# Mutating a nanobody against the bacterial protein ElaA

Target, ElaA: MQLPVSSGLRWSCLGFEALTVHQLYALLRLRAEIFVVEQRCAYLDPDGKDVHPQALHLMAYDSDTLAASVRILPPGLGYPCPSIGRVVVAATHRGTGLGHVLMREALSHLRQRWPSSEVQLGAQAHLADFYAAHGFVVVSPVYDEDGIPHVTMRRPA

Starting nanobody: EVQLLESGGGEVQPGGSLRLSCAASGFTLSSYLMSWYRQAPGKQREWVSVIFRSGTTYYAESVKGRFTISRDNAKNTLYLQMSSLRAEDTAVYYCAKPEDNDDPNSLLYWGQGTLVTVKP

Co-folded model of the target and the binder:
């Protein structure tokens, strides 16, 4: 057990069709607030993969407020293996360790669905060490994605 | 009170060497992933190199084999040793620190930069 920062949070991991309209609005709003507004990355964040039947949306609510979210994609949709993306923690919950809790929960759900699989993700280069704490290693040169330098990282099975 | 102060820039002939320093204050440098970026006139800022908390390093392909990132924890200072400099290395060089290693949405704190000019 566990993480004091997560003790008051309500977790759910849902496919697109199981999201309420309020949950969908909240996760898209949080992603836009962080990626588009705060990080000033002009790109189409709802990229069509959110609605895939095997995509999962992991969410942590603090009472009525969405505190964190991540998208888990099935093999073949983003990478040949399952992948993690759209990792966001609300500004009000930064500095609490919630990002690491979110990653551990995401990997737990991913392992339940695809138990023998490696995992890949694209990381902003300056955040690679955050993902390295979860067993991901850099496997590509730096590349530009939407104006932000990225590396591909892989967590072995 | 986080501050990053770059120094060591200047003019150099092609093939020359320079060592850039980034003096950090307000935090322990070895507790963070630290990076160098650069921005040439009229271009977007680009990543150059990173050193992880573990000491593992990575480099942009354009500088690999010529540049070395390192740190001196006793002096709380990050370094970029540059050799075999070329005209295309002319840029303002910045060191950068994420706000928080434990937050996947951290922004970067930037220094003011130090100008490196490689003469044609």

The site on ElaA includes a largely nonpolar patch (I34, V87, V89, F130), the polar or charged residues E38, R94, H100, H126 and D129, and another nonpolar surface around P141, V142 and P149.

Numbering runs sequentially along each chain and follows no antibody scheme. All mutations are in the binder, whose binding loops are CDR1, CDR2 and CDR3. Each variant is made from, and compared with, the best design so far, called the baseline. Every structure and every gain, loss or tie described here is computed rather than measured.

## N to W at position 105

Problem: Does N to W at position 105 undermine what the baseline already does well?

Solution: Yes, predicted binding suffers greatly. In CDR3, N105 rests against target I34 and hydrogen-bonds to the backbone of target V87 and V89. With W, no reliable pose emerges. The bulky ring probably cannot reproduce the small amide's fit and bonding.

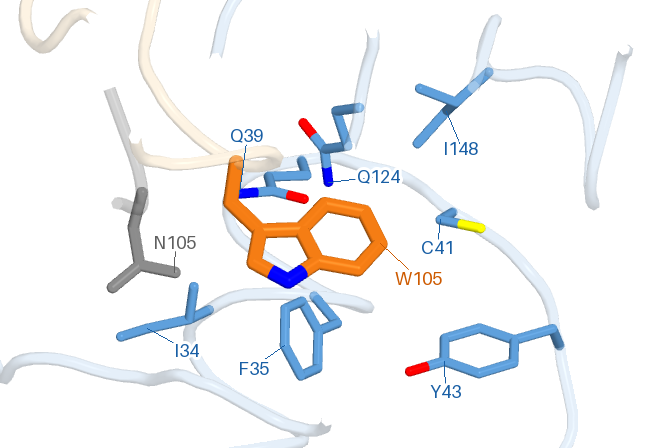
N to W at position 105, laid onto the earlier pose near target I34, F35 and Q39, with the old side chain gray, the new one orange and target residues blue. In every panel, a dashed line is a polar contact in that particular model; the text counts only contacts that most of the models share.

## L to T at position 33, R to Y at position 53

Problem: Might these mutations make a weaker binder?

Solution: Not weaker, just about equivalent in the prediction. In CDR1, T33 keeps leucine's contact with target H126 but loses target D129. In CDR2, Y53 touches D129 without arginine's salt bridge, while binder L107 gains contact with target E38. The bridge seems dispensable or compensated here. The baseline stays.

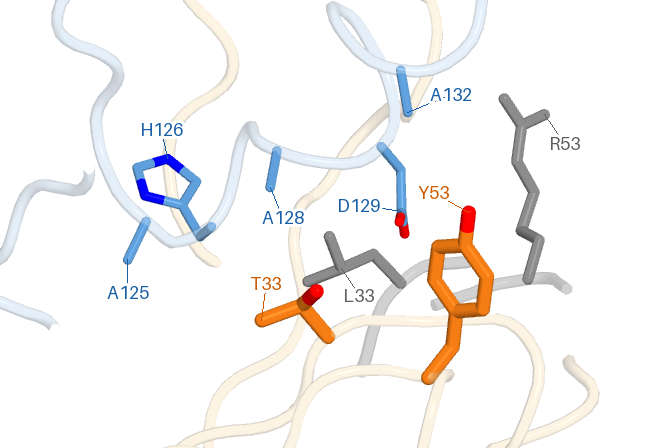
L to T at position 33 and R to Y at position 53, near target H126 and D129.

## S to T at position 31, Y to H at position 58

Problem: True or false: relative to the baseline, this pair would favor binding.

Solution: True, as modelled, and both mutations enter the baseline. CDR1 position 31 has no lasting target contact before or after. CDR2 position 58 shifts from target V138 to P141 and V142, and binder framework residue Y37 meets target P149. Better nonpolar packing may explain the gain, though neither mutation is tested alone.

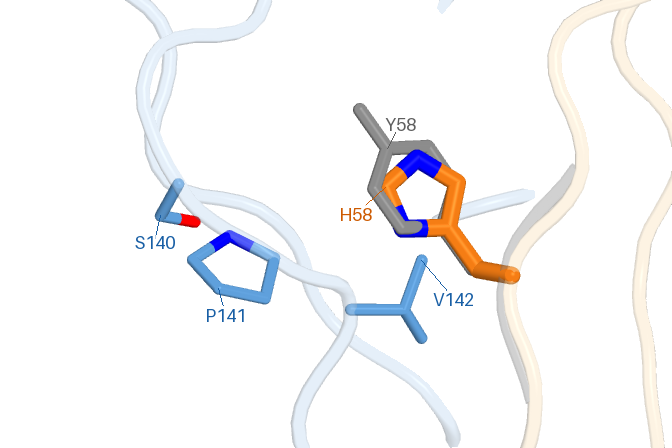
Y to H at position 58, with the old binder laid onto the new pose, near target S140, P141 and V142.

## D to Y at position 102, S to I at position 106

Problem: Do these CDR3 mutations undermine the baseline's hold on ElaA?

Solution: Yes, the predicted loss is large. D102 hydrogen-bonds to target H100, and the backbone of S106 to target H126. The variant cannot be placed with confidence. Larger, greasier side chains may disturb the loop, but either mutation could be responsible.

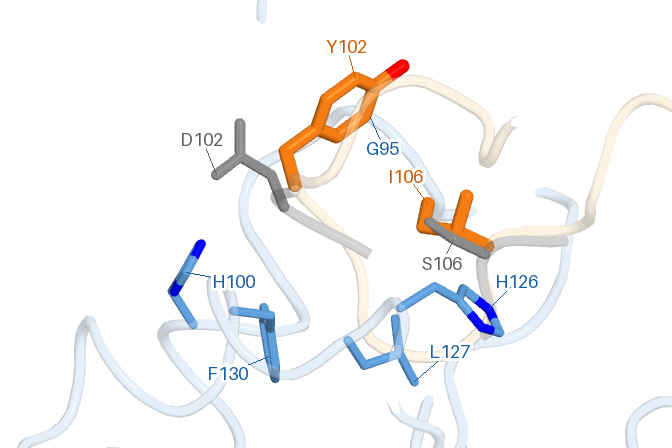
D to Y at position 102 and S to I at position 106, near target H100, H126 and F130.

## T to N at position 56

Problem: Could you tell me whether T to N at position 56 weakens binding?

Solution: It leaves predicted binding about the same. Neither residue steadily touches ElaA from this CDR2 position, so exchanging small polar side chains plausibly matters little. The baseline keeps T56.

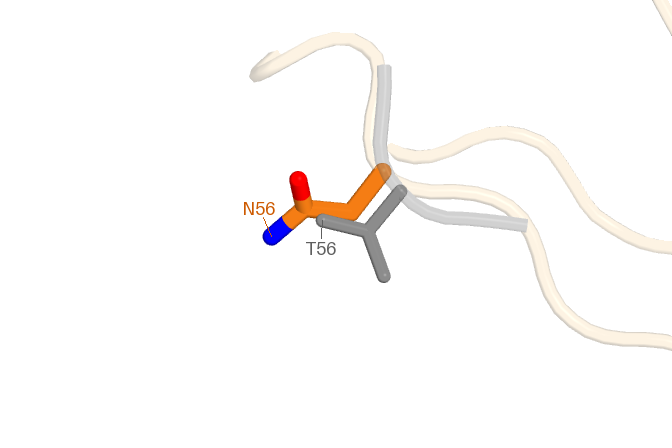
T to N at position 56, with no target residue close enough to draw.

## F to Y at position 52, P to D at position 104

Problem: True or false: these mutations would favor binding.

Solution: False; they are predicted to disfavor it strongly. In the baseline, F52 of CDR2 lies against target V138 and V142, and P104 of CDR3 nestles among target V87, V89, G99 and F130. The variant has no dependable pose. Burying a charge in proline's nonpolar surroundings is a likely cost, although the added hydroxyl at position 52 may contribute.

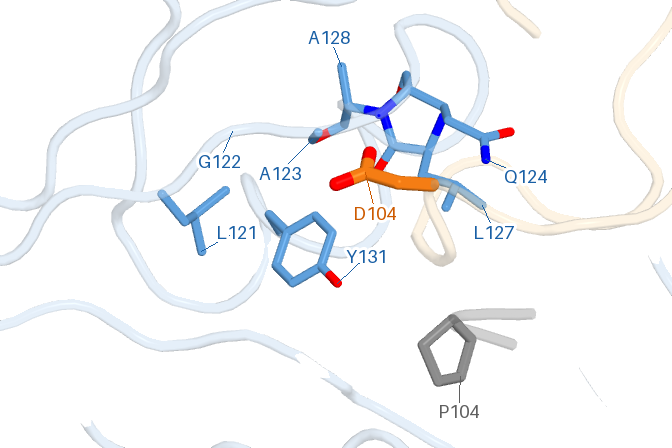
P to D at position 104, laid onto the earlier pose near target Q124, L127 and Y131.

## P to I at position 98, D to V at position 103

Problem: Does this pair undercut what the baseline does well?

Solution: Yes, computed binding is far worse. Within CDR3, P98 touches target H126 and D103 forms a salt bridge with target R94. No convincing complex is found for the variant. Losing proline's rigidity, aspartate's charge or both could explain that.

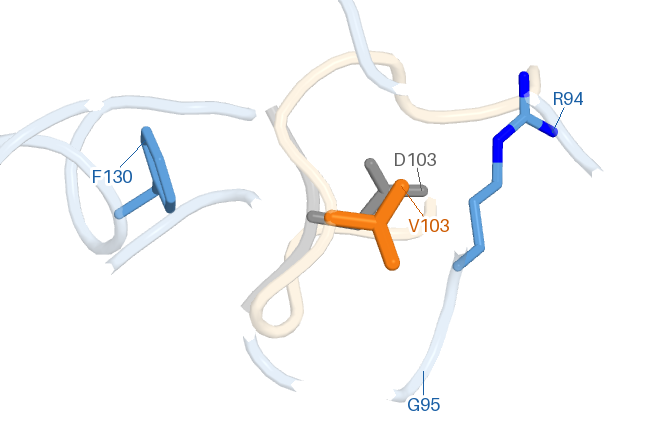
D to V at position 103, near target R94, G95 and F130.

## P to I at position 98, N to D at position 101

Problem: I wonder, does this combination make a weaker binder?

Solution: Yes, a much weaker one by prediction, again without a trustworthy pose. N101 of CDR3 lies against target D129, so an aspartate there might be repelled. Both variants carrying I98 fare badly, which casts suspicion on removing the proline beside target H126 without isolating it as the cause.

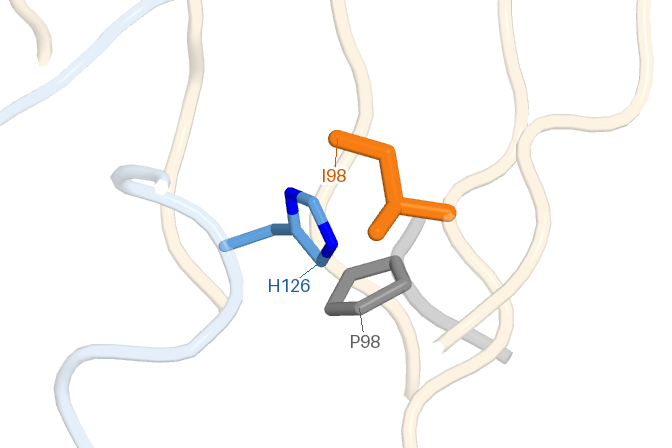
P to I at position 98, beside target H126.

## L to I at position 33

Problem: True or false: L to I at position 33 would favor binding.

Solution: True, by a large predicted margin, and I33 joins the baseline. L33 touches only target H126 in the preceding design, whereas I33 also reaches A128 and D129. Moving the branch nearer the backbone seems to fit this target helix better. Threonine branches there too but brings no gain in its earlier pairing, so nonpolar bulk may also matter.

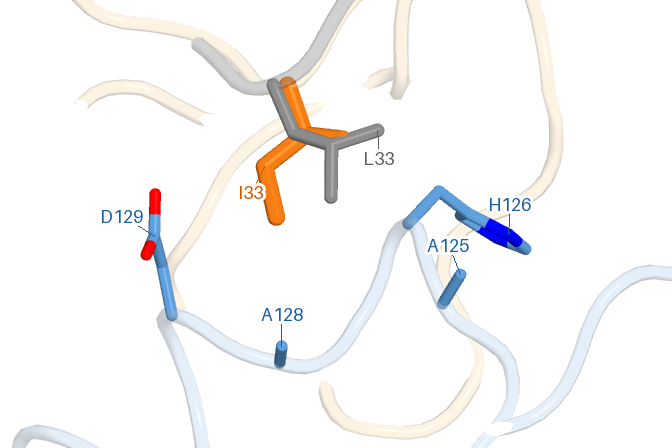
L to I at position 33, near target A125, H126, A128 and D129.

## D to W at position 103, S to I at position 106

Problem: Do these mutations undermine the new baseline?

Solution: Yes, modelled binding falls sharply. W103 lies against target V89 and R94 but cannot form aspartate's salt bridge. I106 retains the backbone hydrogen bond to target H126 and adds packing with H126 and L127, while binder W47 reaches target I148. The added contacts apparently fail to offset the lost charge or the cost of fitting larger residues.

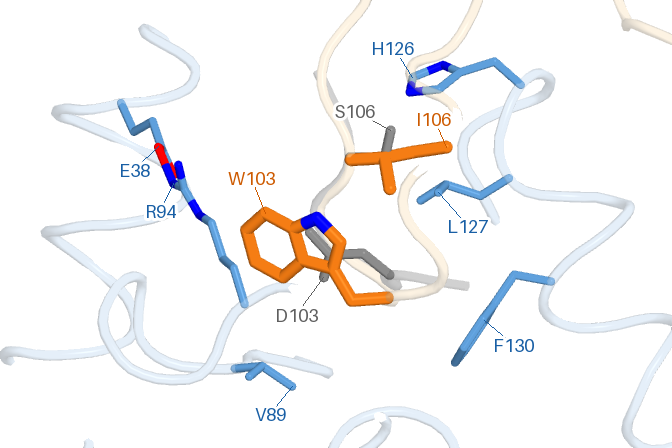
D to W at position 103 and S to I at position 106, near target V89, R94, H126 and L127.

## H to G at position 58, N to R at position 105

Problem: Would you expect a weaker binder from this pair?

Solution: Yes, it is predicted to be weaker. G58 only grazes target V142, where histidine packs. R105 gives up asparagine's bonds to the target backbone and brings a positive charge near target R94. Both changes plausibly hurt, despite new contacts from binder I33 and W47.

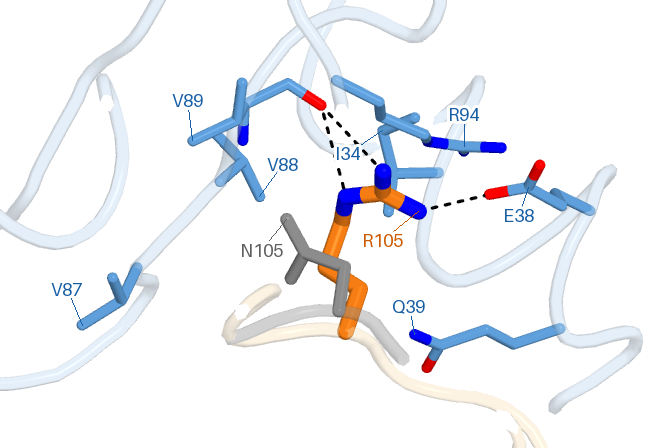
N to R at position 105, near target I34, V87, V89 and R94.

## F to A at position 52, D to T at position 102

Problem: True or false: this variant would bind better than the baseline.

Solution: False; its expected binding is far poorer. A52 loses phenylalanine's contact with target V142, and T102 brushes target H100 without aspartate's hydrogen bond. The effects seem to spread: binder I33 leaves target D129, and binder D103 trades its salt bridge with target R94 for a bond to the backbone of target G95.

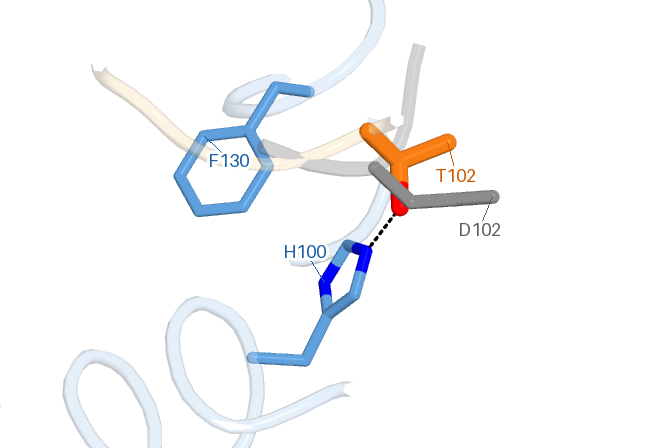
D to T at position 102, near target H100 and F130.

## D to G at position 102, D to S at position 103

Problem: Does replacing both aspartates undermine the baseline?

Solution: Yes, severely, according to the prediction. G102 and S103 make only glancing contacts, losing the hydrogen bond to target H100 and the salt bridge to target R94. These small, neutral residues probably lack the reach and charge that suit this part of ElaA.

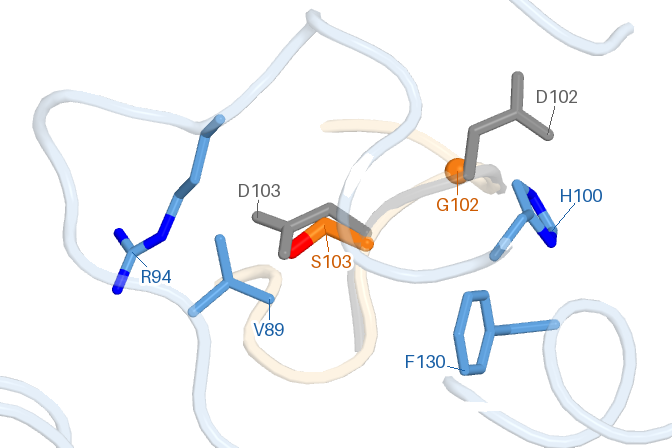
D to G at position 102 and D to S at position 103, near target R94, H100 and F130.

## S to W at position 106, L to K at position 107

Problem: Might these CDR3 mutations weaken binding?

Solution: Yes, predicted binding is much weaker. W106 loses the backbone hydrogen bond to target H126. K107 keeps leucine's contact with target E38, loses Q39 and sits near the like charge of target R94, whose salt bridge with binder D103 disappears. Bulk and repulsion may together unsettle the loop.

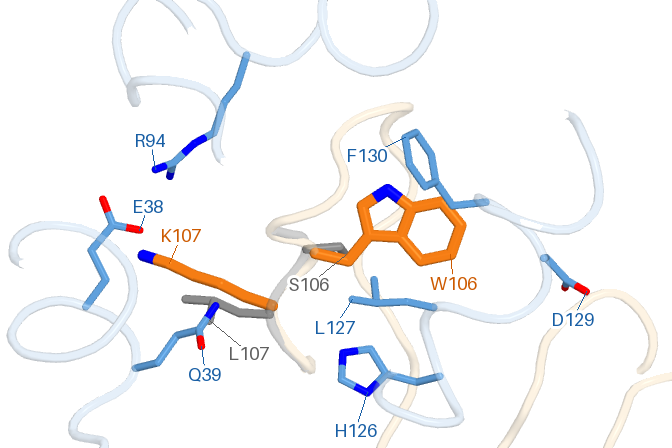
S to W at position 106 and L to K at position 107, near target E38, Q39, R94 and H126.

## H to F at position 58, D to E at position 103

Problem: True or false: relative to the baseline, these mutations would favor binding.

Solution: True in the computed comparison, and both are carried forward. F58 adds target P141 to histidine's contact with V142, as suits a nonpolar ring. The longer E103 still lies against target R94 and hydrogen-bonds to the backbone of target G95, although the salt bridge is gone. Either mutation, or both, could supply the gain.

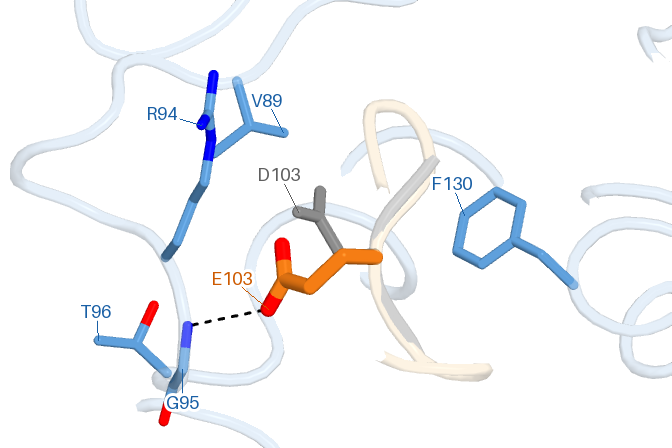
D to E at position 103, near target R94, G95 and T96.

## P to W at position 104

Problem: Does P to W at position 104 undermine what the baseline does well?

Solution: Yes, predicted binding drops steeply. W104 keeps proline's contacts with target V87, V89 and F130, loses G99, and adds I34, V88, L127 and a bond to the V87 backbone. However, binder D102 now bonds to target H100 only through its backbone, and binder I33 loses target A128. The large ring may gain its contacts by displacing other parts of the interface.

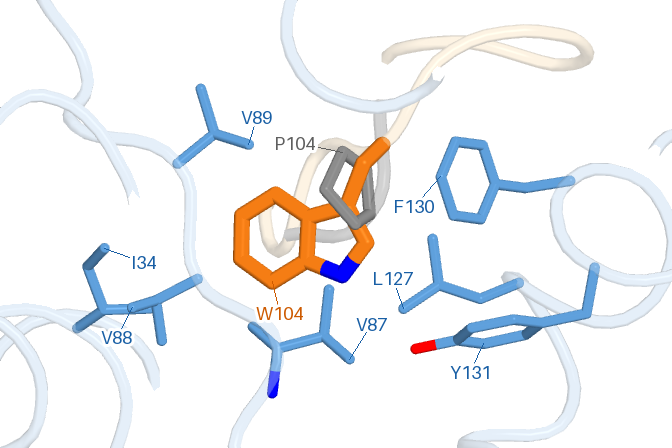
P to W at position 104, near target I34, V87, V89 and F130.

## What ElaA wants from a binder

The best design overall: EVQLLESGGGEVQPGGSLRLSCAASGFTLSTYIMSWYRQAPGKQREWVSVIFRSGTTFYAESVKGRFTISRDNAKNTLYLQMSSLRAEDTAVYYCAKPEDNDEPNSLLYWGQGTLVTVKP

It carries S to T at position 31, L to I at position 33, Y to F at position 58 (by way of H) and D to E at position 103. Its predicted binding is far better than the starting nanobody's, and its interface is modelled with confidence.

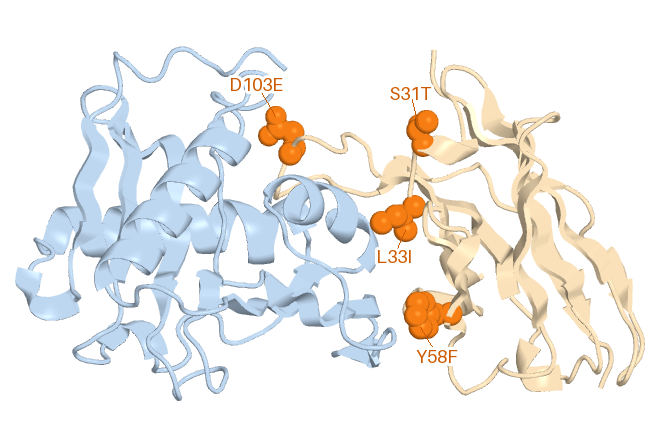
The final complex, with ElaA pale blue, the binder pale orange and side chains that differ from the start as orange spheres.

The predictions favor a compact CDR3 core, with P104 against the target's nonpolar patch and N105 bonding to the backbone of target V87 and V89. Beside it they favor acidic residues, D102 facing target H100 and E or D at position 103 facing target R94. They also support keeping binder P98, S106 and L107, although the evidence for all these flanking positions comes from paired mutations.

Outside CDR3, the clearest preference is for isoleucine at position 33, against the target helix bearing H126 and D129. Aromatic F52 and F58 appear to suit the surface around target V142, while binder positions 31 and 56 make no steady contact.

The predictions disfavor tryptophan at positions 104 and 105. Less directly, they warn against bulk at 106, negative charge at 104, positive charge near target R94 and removal of the acids at 102 and 103. Extra contacts are a poor guide when they cost the binder its existing fit.